Student: The target is a DUF6382 domain-containing protein: MEILNNDFRLRLKEGSVKEFEKIVLSSGLCELFMPMGFVSCEDGELVSYNCSGYTPLRQCGLKDMRQALEILEKTFLLVSKAGEYLITPSRIMLTLDTIFYDRRTKRVRIAYVPMPQNRMNLQENMVTFIGEVGQQMSGKKREYLENVKKKIKENNYYINDIIHLIEELKRKIS

The starting design is a 78-residue minibinder: MSEELVERFLDLFYRLFGDEEPREEFARVLGRGSERAVATLLFVFRDHARRRGDEALAREIERANPEVFAELERELAR

Here is the predicted structure of the unmutated complex.
Amino acid sequence: MEILNNDFRLRLKEGSVKEFEKIVLSSGLCELFMPMGFVSCEDGELVSYNCSGYTPLRQCGLKDMRQALEILEKTFLLVSKAGEYLITPSRIMLTLDTIFYDRRTKRVRIAYVPMPQNRMNLQENMVTFIGEVGQQMSGKKREYLENVKKKIKENNYYINDIIHLIEELKRKIS
Amino acid sequence: MSEELVERFLDLFYRLFGDEEPREEFARVLGRGSERAVATLLFVFRDHARRRGDEALAREIERANPEVFAELERELAR
């Protein structure tokens, strides 16, 4: 997955994004997601994203735990609202490369990339993403987020419980 | 959103895109949706109907939701 200047581009298998999803995602009216463009090509679709002002999390250098928790909270809130726009939450790929952050406004946006069909489990996607954020951080902060992942799994939390947990943890860090 | 509004919206969705998607799950999620999300979907659906040549459907959508389209058009003009 590559970022070229202000554009993020990738090639998807034909049919990976449904017609109604493309219409919503290309409209620019769904603030949860980066605006997308679709171009048919010989073996699928070329997808481009308008990344103006936004940087993928991998390039943000997350070192502050409060900032990491804020970004996790904001990301999961966006995922929780995606269904309102007919975008299935479990289909949303959650990685350091597909979640974008604007340092000026502190806003998060998602570059929609559909999850492979055999890996569509929302809780596991969220837990894995927390781990990826933890890999950006120091040993003690990484261990902290690993313990958060463990708590989510042990209690079988779903998205609203996970968001509430992160909100509580964010408030406890002063 | 009211159940009545959600059902009308889903009737429109299935007129445009067919019945391959799970209606009951969409009804549940849309029932808890925001006014902005609904406005976005209505605009998107109206625009799609117009592009496929169904001007009557596009105008039906606009007439049923006059304040939604007026507000959204103001936002787009900014």

How does it sit?

Tutor: Every structure and outcome here is computed rather than measured. The binder's Phe13, Phe17, Phe26, Leu41 and Val44 cover a hydrophobic patch formed by target Phe20, Ile23, Val24 and Leu86. At the edges, binder Glu21 forms a salt bridge with target Lys18, and binder Ser34 hydrogen-bonds to target Glu84.

Student: How does the first round, F13W with V44A, rank against the start?

Tutor: Far below it in predicted binding. On binder helix 1, Trp13 reaches target Glu19 and Ile23 but leaves Leu86. On helix 3, the smaller Ala44 loses target Val24. The pose shifts and the salt bridge breaks. Either mutation could be responsible.

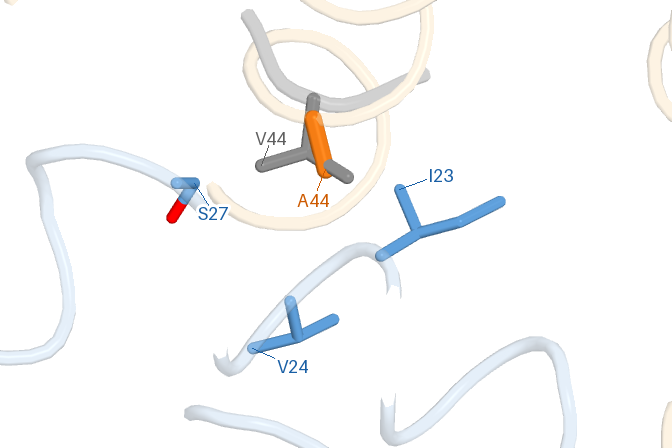
V44A near target Ile23, Val24 and Ser27, with the old side chain gray, the new one orange and target residues blue. In every panel, a dashed line is a polar contact in that particular model; the description keeps to bonds found in a majority of the models.

Student: Do F13A, F26M and V44H compromise binding?

Tutor: Yes, severely, in the prediction. Both binder phenylalanines lay against target Phe20 and Leu86; Ala13 holds neither, and Met26, on helix 2, only grazes Leu86. Binder His44 puts a polar ring against target Val24 and Leu29. Poorer hydrophobic coverage is a likely cause.

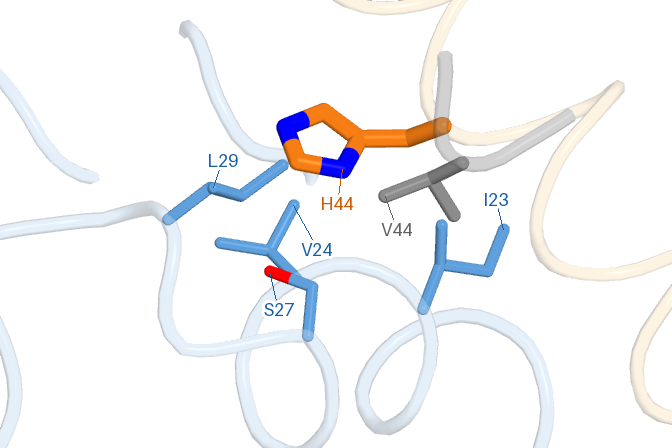
V44H near target Ile23, Val24, Ser27 and Leu29.

Student: Does D47A with R51E outperform the start?

Tutor: Yes, it is predicted to, and it becomes the current lead. Neither helix 3 position had a steady contact. In the shifted pose, binder Ala47 meets target Ile23, plausibly a better neighbour for a methyl group than for a carboxylate. Binder Glu51 sits near target Glu19, a pairing of like charges that doesn't explain the gain.

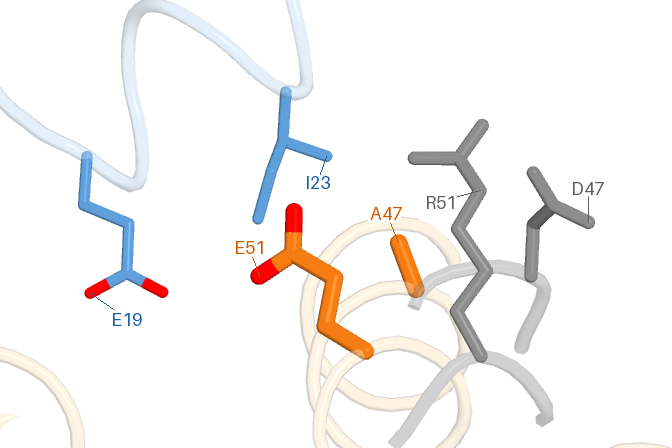
R51E and D47A with target Glu19 and Ile23.

Student: Any binding benefit from adding F13I and L72M?

Tutor: None; they are a predicted liability. Binder Ile13 loses the ring's contact with target Phe20, and Met72, on helix 5, only brushes target Leu29, where leucine nestled. Both remain hydrophobic, so shape probably matters too.

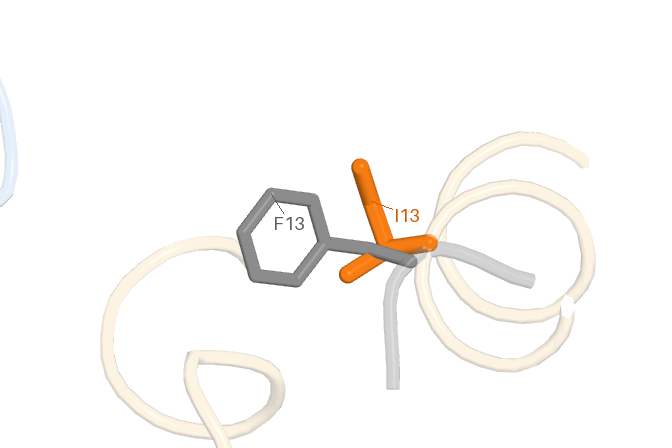
F13I, with the old binder laid onto the new pose.

Student: Where does the combination of E21L, E24A and E73R rank?

Tutor: Above the current lead in modelled binding, so all three carry forward. These positions, in a loop, helix 2 and helix 5, have no steady target contact before or after. The binder repositions, bringing its Pro22 against target Phe20 and its Arg36 into a salt bridge with target Glu31. Reduced negative charge may help indirectly.

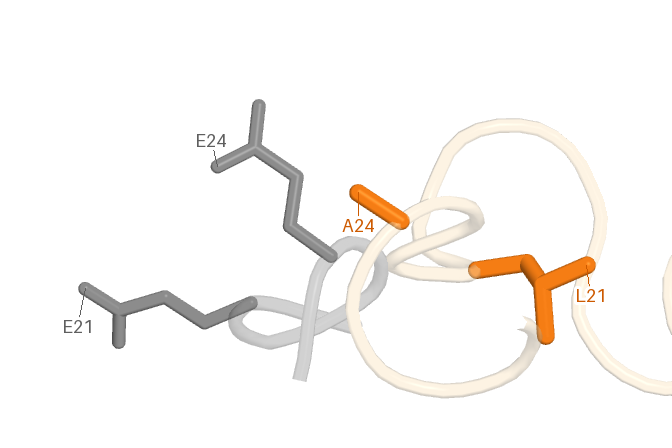
E21L and E24A, with the old binder laid onto the new pose.

Student: Does F69L compromise binding?

Tutor: Yes, the predicted loss is large. Neither side chain at this helix 5 position steadily touches the target, so direct contacts don't explain it. The pose shifts; perhaps the ring supports the binder's own fold.

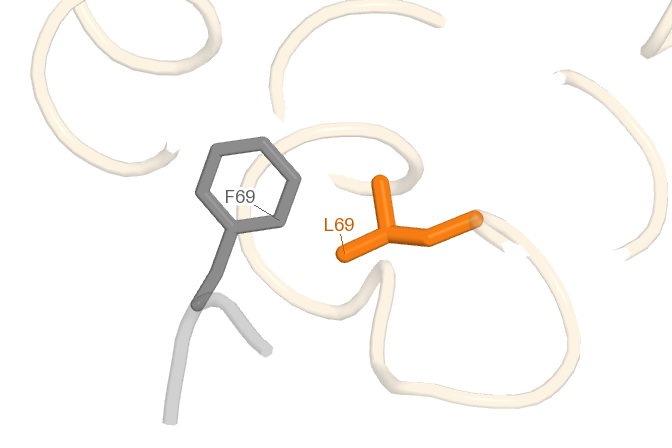
F69L, with the old binder laid onto the new pose.

Student: Does E25F outperform the current lead?

Tutor: Yes, it is expected to bind better and takes over. On binder helix 2, Glu25 only skimmed target Leu86, whereas Phe25 rests on target Gly83 and Pro89. Glycine's exposed backbone and proline's ring plausibly suit a flat aromatic group. As the pose adjusts, binder Glu20 also forms a salt bridge with target Lys18.

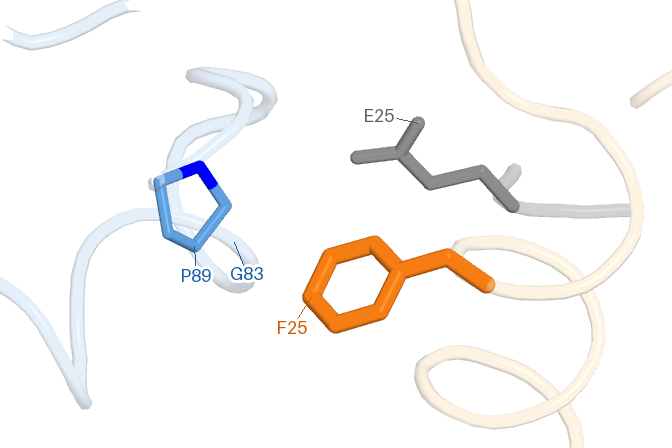
E25F with target Gly83 and Pro89, the old binder laid onto the new pose.

Student: Any benefit from F13L, F26R and R36Y?

Tutor: None. Predicted binding is far worse, and no reliable pose emerges. In the current lead, binder Phe13 meets target Phe20, binder Phe26 covers target Gly83, Leu86 and Thr88, and binder Arg36 hydrogen-bonds to target Tyr85. Burying a charge at position 26 could be costly, but this round doesn't isolate it.

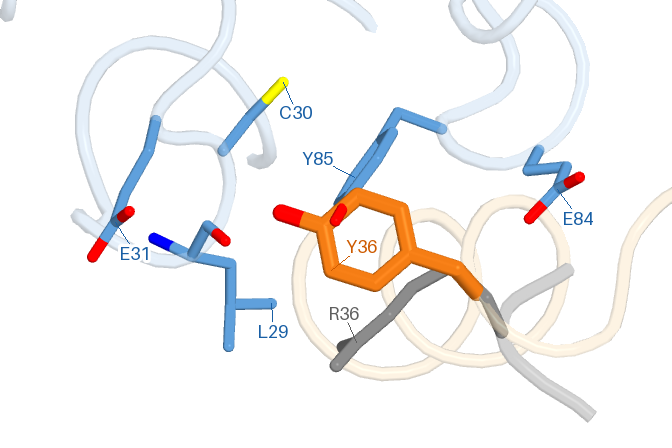
R36Y laid onto the earlier pose, with target Leu29, Glu31, Glu84 and Tyr85.

Student: How should F13Y with A39R be ranked?

Tutor: Far below the current lead, by prediction. Binder Tyr13 still meets target Phe20, and position 39, on helix 3, has no steady contact either way. The salt bridge to target Lys18 disappears, along with contacts to its Thr88 and Gly83, but which mutation causes this is unclear.

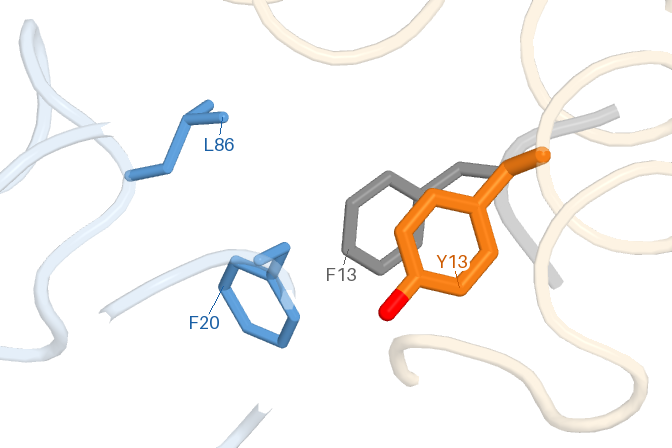
F13Y with target Phe20 and Leu86.

Student: Do F25L, S34F and V44M compromise binding?

Tutor: Yes, computed binding falls sharply, and the variant can't be placed with confidence. The binder gives up its ring on target Gly83 and Pro89, and adds bulk to a loop beside target Glu84. Methionine may also crowd the space valine filled against target Phe20, Ile23 and Leu86.

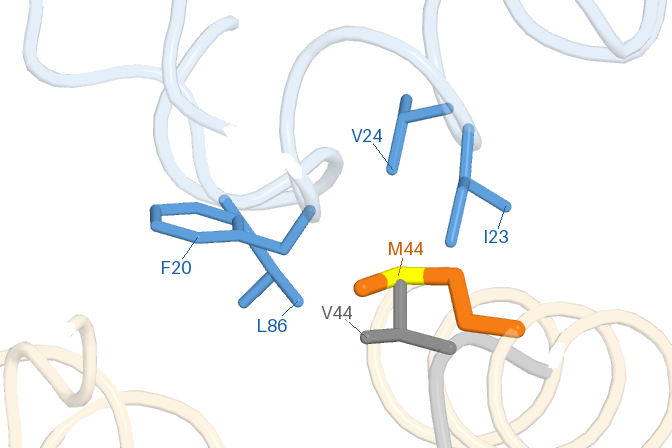
V44M with target Phe20, Ile23, Val24 and Leu86.

Student: Does the F13Q, E20H and L72Y variant outperform the current lead?

Tutor: No, it is predicted to underperform badly, with no dependable pose. It removes the binder ring against target Phe20 and the loop carboxylate paired with target Lys18, and enlarges a side chain bordering target Leu29. Any of these might contribute.

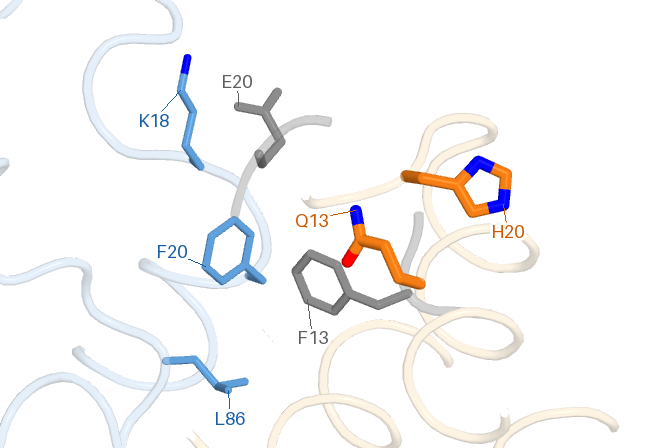
E20H and F13Q laid onto the earlier pose, with target Lys18, Phe20 and Leu86.

Student: Any benefit from L21V with V29A?

Tutor: None; the pair is a major predicted liability. In the current lead, binder Leu21 reaches target Phe20 and Leu86. The shorter valine doesn't, and neighbouring Glu20 loses its salt bridge, suggesting that leucine anchors this loop. Binder Ala29, on helix 2, settles against target Gly83, which valine only grazed.

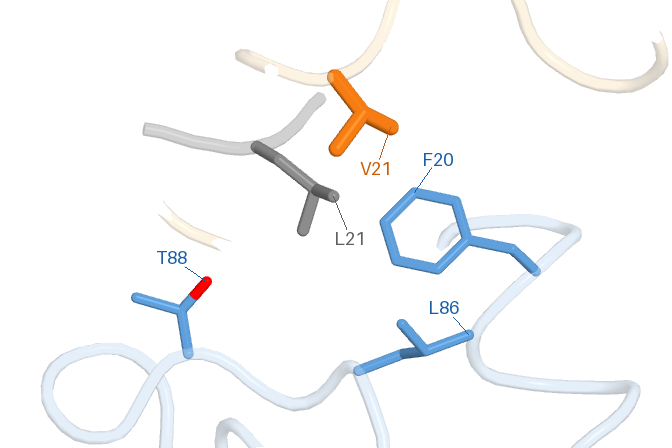
L21V with target Phe20, Leu86 and Thr88.

Student: Where does A37K with E51Q rank?

Tutor: Far lower in predicted binding. Binder Lys37 gains a salt bridge to target Glu84, and Gln51 removes the like charge near target Glu19. However, Ala37's close fit and backbone hydrogen bond with target Glu84 are lost as the pose shifts. That close approach of helix 3 may matter more than charge pairing.

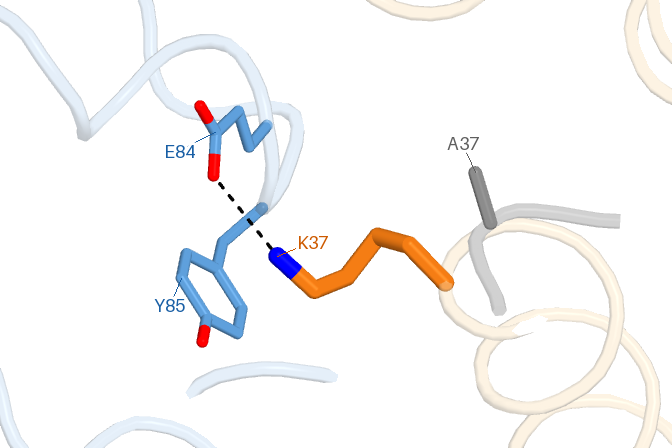
A37K with target Glu84 and Tyr85, the old binder laid onto the new pose.

Student: Does L41A compromise binding?

Tutor: Yes, it is expected to. Leu41, on binder helix 3, presses against target Leu86, which alanine hardly reaches. Binder Val44 loses that partner too, so the longer side chain probably keeps this patch well filled.

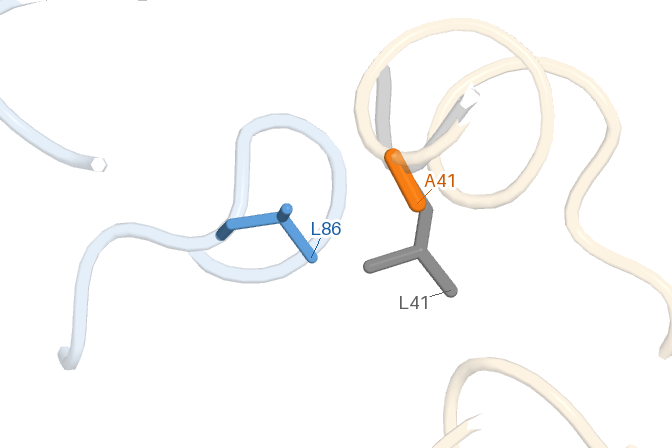
L41A with target Leu86.

Student: Does D19G with E51R outperform the current lead?

Tutor: No, modelled binding is far weaker. Binder loop position 19 has no steady contact either way, and Arg51 makes none after replacing the acid near target Glu19. The pose shifts, and binder Glu20 leaves target Lys18 and Phe20. Glycine may loosen the loop, though the contacts don't settle the cause.

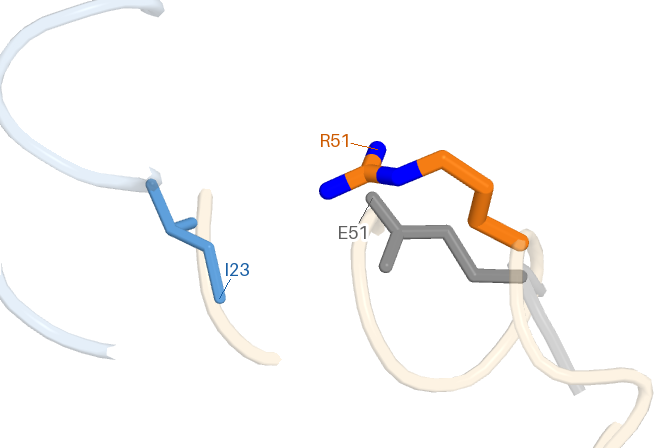
E51R with target Ile23, the old binder laid onto the new pose.

Student: Which design is best overall?

Tutor: The one carrying E21L, E24A, E25F, D47A, R51E and E73R. It has a confidently modelled interface and far better predicted binding than the start: MSEELVERFLDLFYRLFGDELPRAFFARVLGRGSERAVATLLFVFRAHARERGDEALAREIERANPEVFAELRRELAR

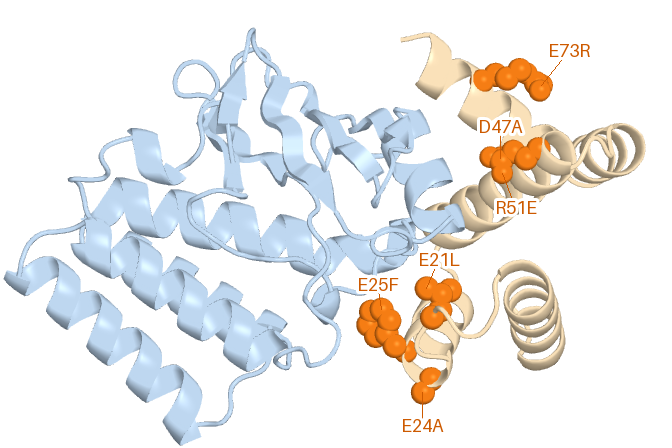
The final complex, with the target pale blue, the binder pale orange and side chains that differ from the start as orange spheres.

Student: What does this target want from a binder?

Tutor: The predictions favor hydrophobic coverage of target Phe20, Ile23 and Leu86, supplied by binder aromatics at 13, 17 and 26, leucines at 21 and 41, and compact Val44 and Ala47. They also favor a binder ring at 25 against target Gly83 and Pro89. Around the rim, the preferred design pairs its Glu20 with target Lys18, its Arg36 with target Tyr85, and its small Ala37 with target Glu84.

Single mutations support binder Phe25, Leu41 and, away from the interface, Phe69; the rest is inferred from contacts and combined mutations. The predictions favor keeping those side chains, and avoiding polar groups in the hydrophobic patch, shortened anchors, and bulk where helix 3 approaches closely.